# Antibody recognition of a Streptomyces helix-turn-helix regulator

The target is a helix-turn-helix transcriptional regulator from Streptomyces: MSDLEGWITSEEACARLGIAWRTLYNHHRNTPDFPQPRKIGRTLLWPTAELAAWRIKHPARERKGDE

The starting antibody Fv, with heavy (HC) and light (LC) chains each numbered sequentially: VH: QVQLVQSGAEVKKPGSSVKVSCKASGGNFIFFAHHWVRQAPGQGLEWIGRIFAFWDSINYNQKFKGRATITADKSTSTAYMELSSLRSEDTAVYYCARYENWRNKVDIYWGQGTLVTVSS VL: QIQLTQSPSSLSASVGDRVTITCSASSSVSYIYWYQQKPGKAPKAWIYYTSNLQSGVPSRFSGSGSGTDYTLTISSLQPEDFATYYCQQSSSTPSTFGGGTKVEIK

A model of the two together, with the target as the first chain:
């Protein structure tokens, strides 16, 4: 699945947000306004436009190590 | 209401370059992909590439490797496509299209097209 | 690159006829977009994610399919349906379009 129209893998979502997989999973479970992924076929995919909108509301923080 | 307004028709000589603009209205430019697609006279649609401005994510059809450059100006909500080393086979209508993927719905908006004619 | 083969390339049918257009992919794709294009105009989005009608698209249109085989169906052809229809995949780079199906009304 390519990201041409805005569905990306968890790996790509992590790369774009600058976070670890553990942090992505934590947001998915515990962050109320975090964009919801969709399962397309056997792959969990994330909406890039919604991630962009979320990132604007929650700018990257400078911290030592993502948890 | 989203509108994509493209720059006007151009006539170019072989070997030169053209830069087509696509100005978006209606907000949300940086969130959504803007694609470039061309259609040669009497022919079908051919994908050139796309840009996500917020992510600085650009993807090209390998066919146009080294010749196409897609950029965006976030401050003016304008996408650009530049095609260099033009040949007569590049004569086509060039379209920009915006794919708004939001909450499992996709709205797709097209610009009016820009005719680029390459002739000696 | 995934090639999309549309069939037929053109057809002529009467008002009221059922029309079926196929889009066959050279390898599996996740979904297909459909576009309607009238002469001298930009394409219009018609169906997204294989089967969802864009706003304003008449209910006589439907889309279906999975894997490599997709269809667009017009249950009762109307004069305003004269156009060329294109399918598109974006599951794999580069995104590709079918060659188009020109629908003419007898």

All structures and effects described here come from computational prediction and evaluation of the interface, not from measurement.

## CDR-H2 and the surrounding loops

The first variant combines HC H35L+F54W with LC S90R+S91H and scores far below the starting design, which remains the reference. In that design, HC Phe54 rests on the target's helical residues Ala52, Arg55 and Ile56. The other positions hold the target's N-terminal loop: HC His35 hydrogen-bonds to the Leu4 backbone, LC Ser90 lies against Leu4 and Glu5, and LC Ser91 pairs backbone to backbone with Ser2. The variant cannot be placed reliably on the target, and no single mutation can be blamed.

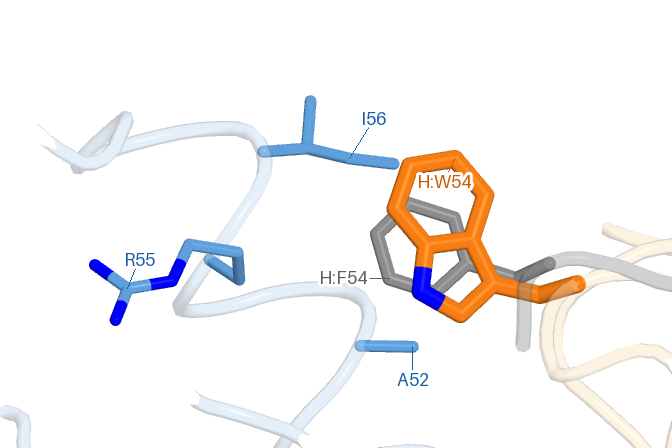
HC F54W beside target Ala52, Arg55 and Ile56, with the old side chain gray, the new one orange and target residues blue. Throughout, dashed lines are the polar contacts of just the one model drawn; the text follows the consensus of the predictions, so the two can differ.

With HC S57D in CDR-H2, computed binding goes up, and this variant becomes the reference. The serine's hydrogen bond to target Arg16 gives way to a salt bridge, and HC Arg50 no longer sits close to that same arginine. A carboxylate probably suits this spot because it offsets the local positive charge.

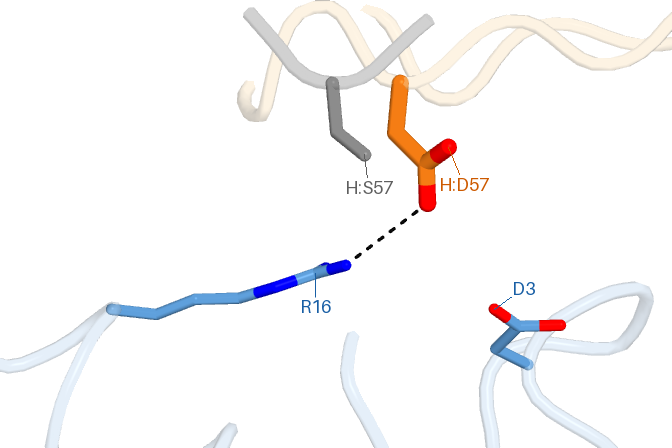
HC S57D with target Asp3 and Arg16.

HC R50F, also in CDR-H2, is expected to hurt badly. HC Arg50 hydrogen-bonds to the backbone of target Asp3 and Leu4, which a phenyl ring cannot do. The variant has no dependable modelled arrangement, so the loss of this polar anchor is only a likely explanation.

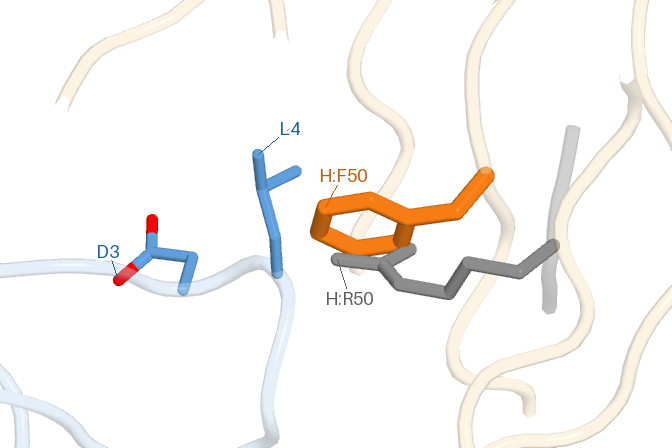
HC R50F with target Asp3 and Leu4.

The predicted effect of HC N101M+W102R with LC S90G+S95K is strongly negative. In the reference's CDR-H3, HC Asn101 touches target Trp7, while HC Trp102 covers target Ala49, Glu50 and Ala53. LC Ser90 hydrogen-bonds to target Ser2 and Glu5, and LC Ser95 grazes target Leu4. Losing an aromatic surface, losing a hydroxyl or adding charges could each be costly, but the complex is too uncertain to tell.

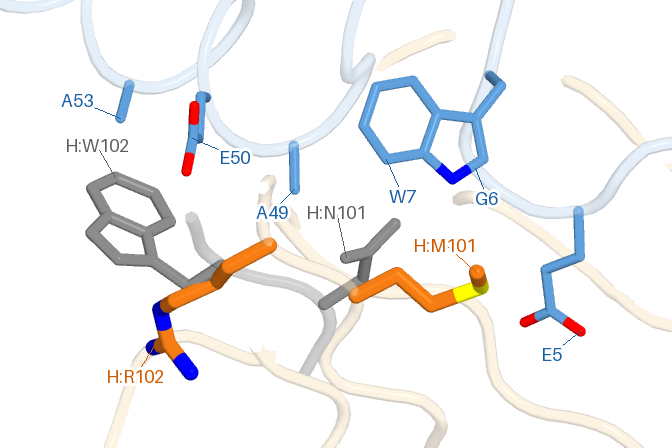
HC N101M+W102R with target Glu5, Gly6, Trp7, Ala49, Glu50 and Ala53.

HC F52I underperforms the reference in silico. This CDR-H2 phenylalanine lies against target Glu5 and Gly6, whereas isoleucine only brushes target Gly6 and Thr48. Although HC His35 and Asn101 gain contacts, HC Trp102 leaves target Ala49 and Ala53, and HC Asn104 loses its hydrogen bond to target Arg38. In this setting, a flat ring may fit the loop better than a branched chain.

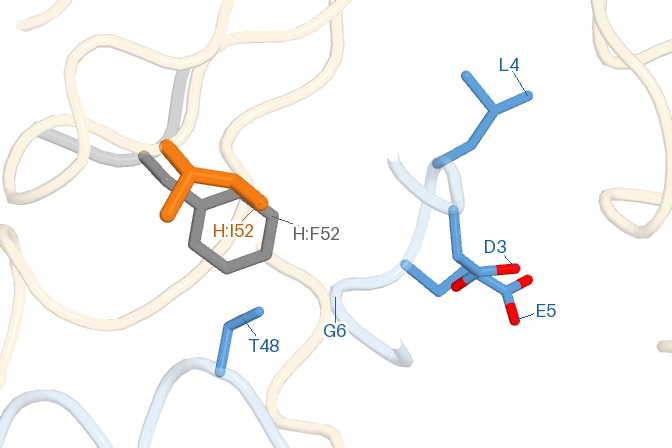
HC F52I with target Asp3, Leu4, Glu5, Gly6 and Thr48.

## The target's helical face

Computed binding drops sharply for HC R50Y+F54W+W102R with LC S95I. These mutations replace the arginine that holds the target's Asp3 and Leu4 backbone, alter the aromatics lying along the target helix from Ala49 to Ile56, and enlarge a serine at the fringe of target Leu4. No trustworthy complex emerges, and the individual effects cannot be separated.

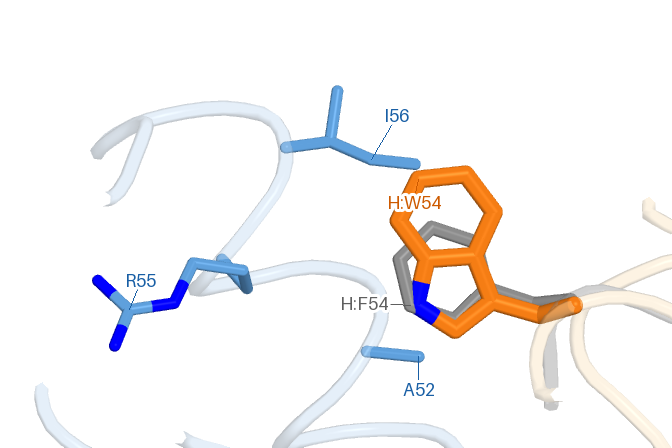
HC F54W with target Ala52, Arg55 and Ile56.

On its own, HC F54E scores far below the reference. The phenyl ring normally covers target Ala52, Arg55 and Ile56. Glutamate could in principle pair with that arginine, but the prediction settles on no clear binding mode. The site probably needs a broad nonpolar surface more than a complementary charge.

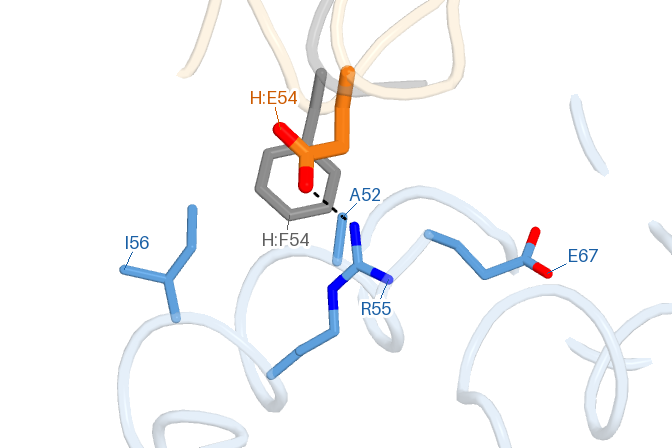
HC F54E with target Ala52, Arg55, Ile56 and Glu67.

Next door, HC W55E has a large negative predicted effect. The tryptophan nestles against target Arg16, Leu51 and Ala52 and hydrogen-bonds to the target's Thr48 backbone. Glutamate offers neither the indole's surface nor its NH donor, which plausibly explains the result, though the variant's own contacts cannot be assigned.

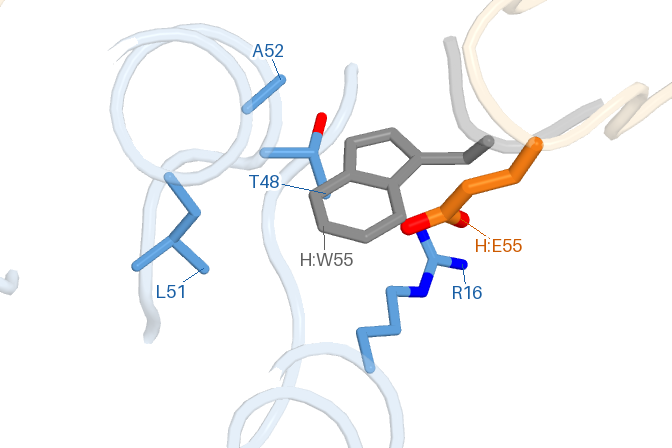
HC W55E, laid onto the reference's pose, with target Arg16, Thr48, Leu51 and Ala52.

HC F31V in CDR-H1 scores far above the reference and is carried forward alongside HC S57D. Valine keeps the phenylalanine's contacts with target Ala49, Ala52 and Ala53, while HC Ile30 takes over the contact with target Ile56. HC Trp55 gains a hydrogen bond to target Thr48, although HC Trp102 leaves target Ala49. A compact side chain may let the loop settle closer to this alanine-rich surface.

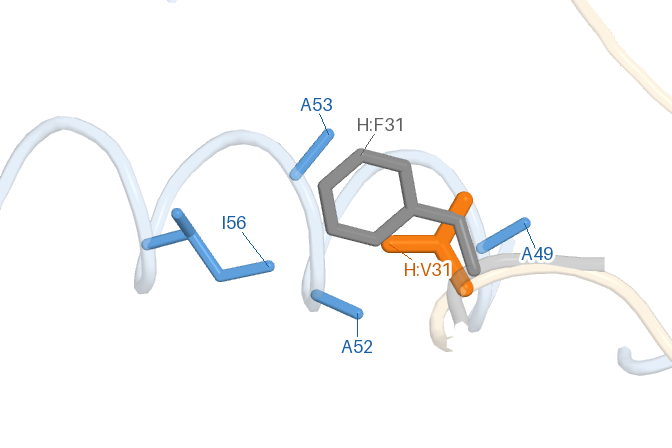
HC F31V with target Ala49, Ala52, Ala53 and Ile56.

Computed binding goes down with HC D57T. Aspartate both lies against target Arg16 and forms a salt bridge with it, whereas neutral threonine hardly reaches it. HC Arg103 picks up contacts with target Gln36 and Pro37, but HC Arg50, Trp55 and Asn101 lose some of theirs. The missing charge pair is the simplest explanation.

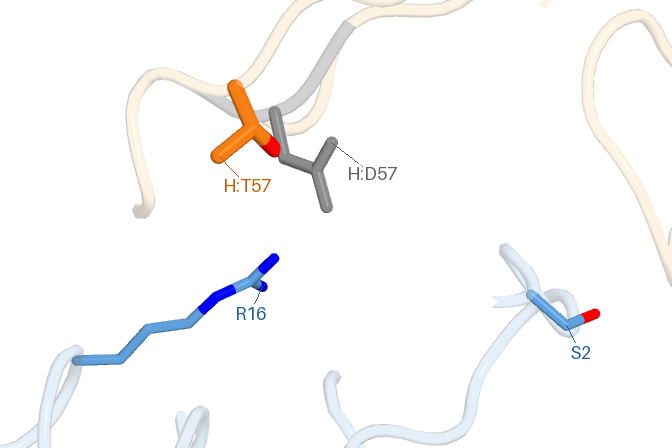
HC D57T with target Ser2 and Arg16.

HC V31I is expected to hurt. Isoleucine retains target Ala49 and Ala52, but both it and HC Trp102 lose touch with target Ala53. Contacts also change farther away, with HC Asn101 trading packing on target Trp7 for Glu5. In this reference, even one extra carbon may alter how the loops sit on the helix.

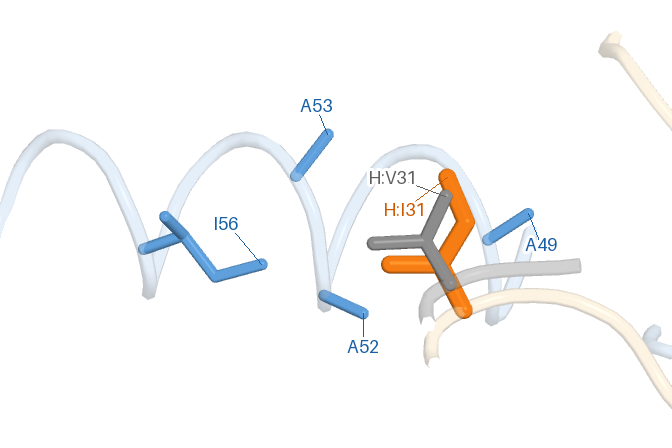
HC V31I with target Ala49, Ala52, Ala53 and Ile56.

## Aromatic contacts on both chains

LC Y31W in CDR-L1 scores level with the reference and is not carried forward. Tyrosine hydrogen-bonds to target Glu5, while tryptophan instead meets target Leu4, Trp7 and Ile40. The antibody shifts, so that HC Arg50 exchanges its bond to the target's Leu4 backbone for a salt bridge with Glu5, and HC Trp47 leaves target Leu4. The gains and losses appear to cancel.

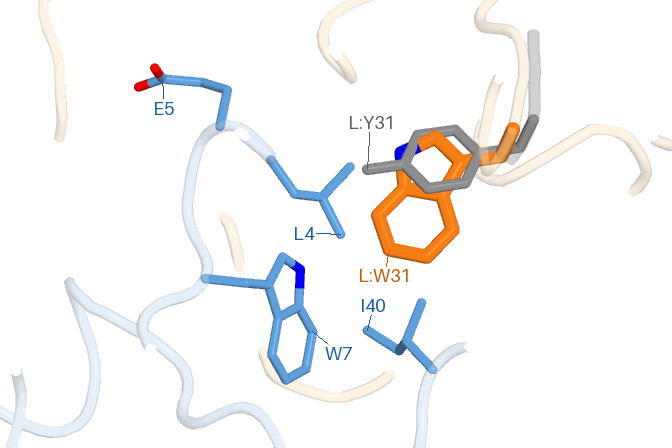
LC Y31W with target Leu4, Glu5, Trp7 and Ile40.

For LC Y49L in CDR-L2, the predicted effect is negative. A hydrogen bond to target Trp7 is replaced by nonpolar contact with target Ile40. The heavy chain gains contacts on the target's N-terminal loop, but HC Trp55 loses its hydrogen bonding to target Thr48, and HC Asp57 its packing against target Arg16. Leucine's new contact apparently does not repay these losses.

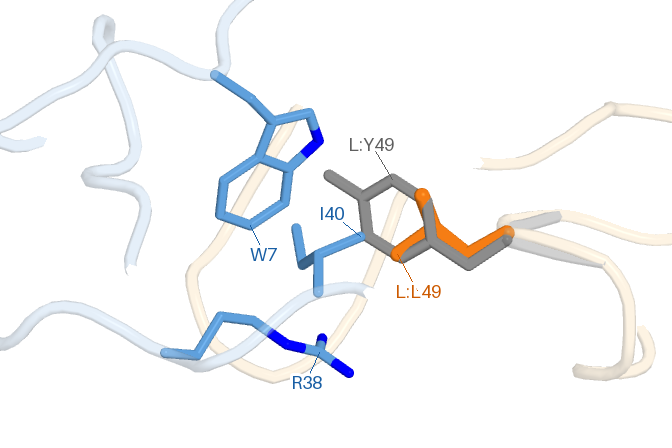
LC Y49L with target Trp7, Arg38 and Ile40, the old binder laid onto the new pose.

HC F54I underperforms by a wide margin in silico. It removes the ring that spans target Ala52, Arg55 and Ile56, and the antibody's placement becomes uncertain. Since isoleucine fares poorly here as glutamate does, hydrophobicity alone seems insufficient, and the ring's reach and flatness probably matter.

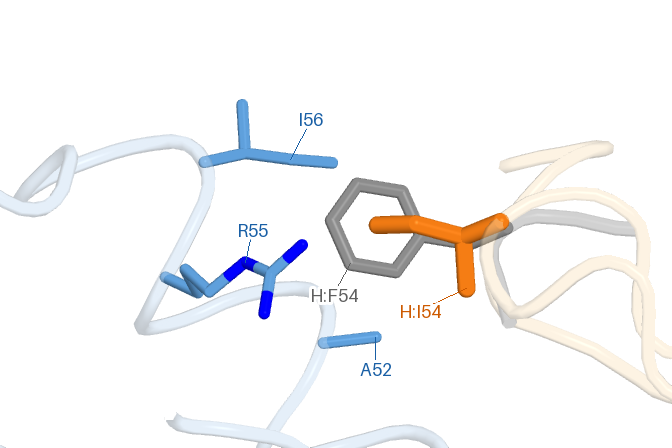
HC F54I with target Ala52, Arg55 and Ile56.

## The heavy-chain loops, CDR-L3 and target Glu5

HC V31I+F52I+D57T+N101H outperforms the reference in silico and replaces it. HC His101 keeps the asparagine's hydrogen bond to the target's Glu5 backbone, but lies against Glu5 and Gly6 instead of Trp7. The other mutated positions do less than before: HC Ile31 retains only target Ala52, HC Ile52 has no consistent partner, and HC Thr57 skims target Arg16. The antibody repositions, loosening its hold on target Leu4 as HC Arg50 forms a salt bridge with target Glu5 and HC Trp102 regains target Ala49.

HC V31I, F52I and D57T each lower computed binding when made alone. Histidine may compensate for them, or the mutations may jointly favor the new arrangement, but no variant isolates HC N101H.

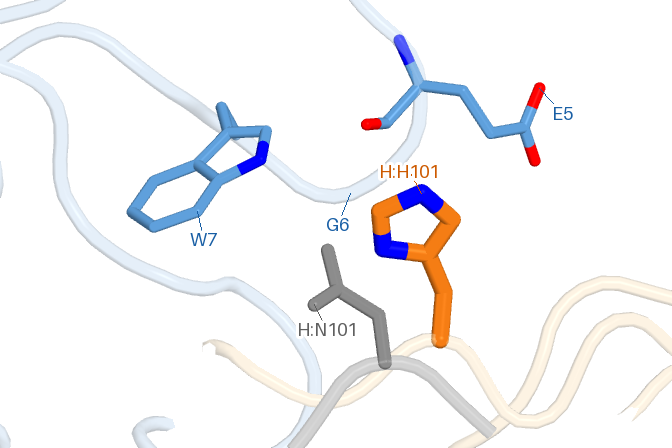
HC N101H with target Glu5, Gly6 and Trp7.

HC F32Y+N104G+D107R with LC P94S leaves computed binding essentially unchanged, and the reference stands. HC Tyr32 touches target Ala49 as phenylalanine does, while HC Gly104 gives up a hydrogen bond to target Arg38. HC position 107 and LC position 94 have no persistent target contact before or after. Added helix packing by HC Ile31 and Trp102 may balance losses at target Glu5, Trp7 and Arg38.

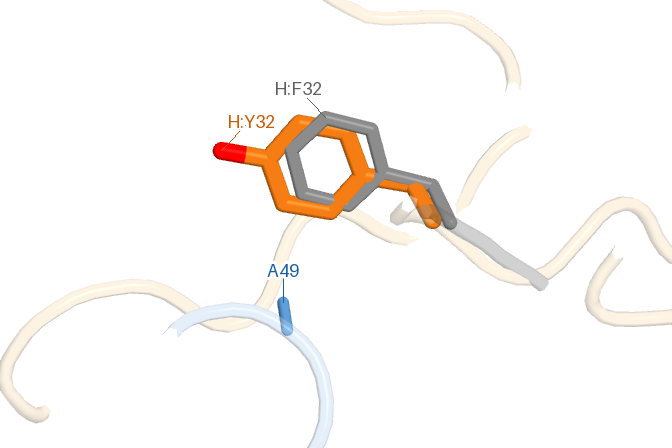
HC F32Y with target Ala49.

LC S90I in CDR-L3 scores below the reference. Serine hydrogen-bonds to target Glu5 through both backbone and side chain, whereas isoleucine merely rests against it. HC Arg50, Tyr99 and His101 also lose contacts with that glutamate, although HC His35 gains packing on it. A bulkier, nonpolar side chain probably disrupts this polar site.

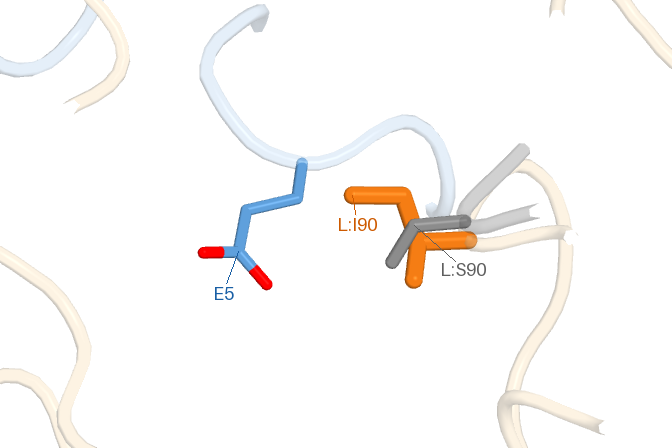
LC S90I with target Glu5.

## What the target asks of a binder

The best design carries HC F31I+F52I+S57T+N101H relative to the start, scores far above it, and has a confidently predicted interface: VH: QVQLVQSGAEVKKPGSSVKVSCKASGGNFIIFAHHWVRQAPGQGLEWIGRIIAFWDTINYNQKFKGRATITADKSTSTAYMELSSLRSEDTAVYYCARYEHWRNKVDIYWGQGTLVTVSS VL: QIQLTQSPSSLSASVGDRVTITCSASSSVSYIYWYQQKPGKAPKAWIYYTSNLQSGVPSRFSGSGSGTDYTLTISSLQPEDFATYYCQQSSSTPSTFGGGTKVEIK

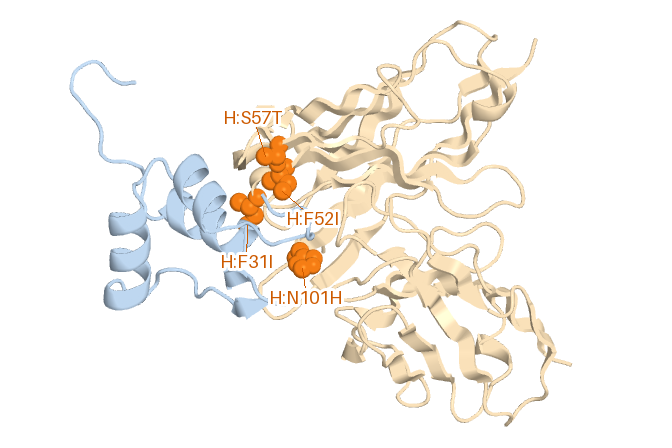
The whole final complex, with the target pale blue, the binder pale orange and side chains that differ from the start as orange spheres.

On the target's helical face, the predictions favor aromatic side chains: HC Phe54 over target Ala52, Arg55 and Ile56, and HC Trp55 against target Arg16, Leu51 and Ala52. HC Trp102 also lies on this face, though it is never mutated alone. At HC position 31, a smaller aliphatic residue is favored over phenylalanine, with valine ahead in single comparisons and isoleucine accommodated in the best combination.

At the target's N-terminal loop, the predictions favor polar partners. HC His35, Arg50 and His101 join LC Tyr31 and Ser90 around target Glu5. Elsewhere, HC Arg103 hydrogen-bonds along target Gln36 to Arg38. Aspartate at HC position 57 and phenylalanine at HC position 52 are preferred in single comparisons, yet the best design has neither, so their value appears to depend on the surrounding residues and the antibody's placement.

The predictions argue against glutamate at HC position 54 or 55, isoleucine at HC position 54, and nonpolar replacements for the hydrogen-bonding HC Arg50, LC Tyr49 and LC Ser90.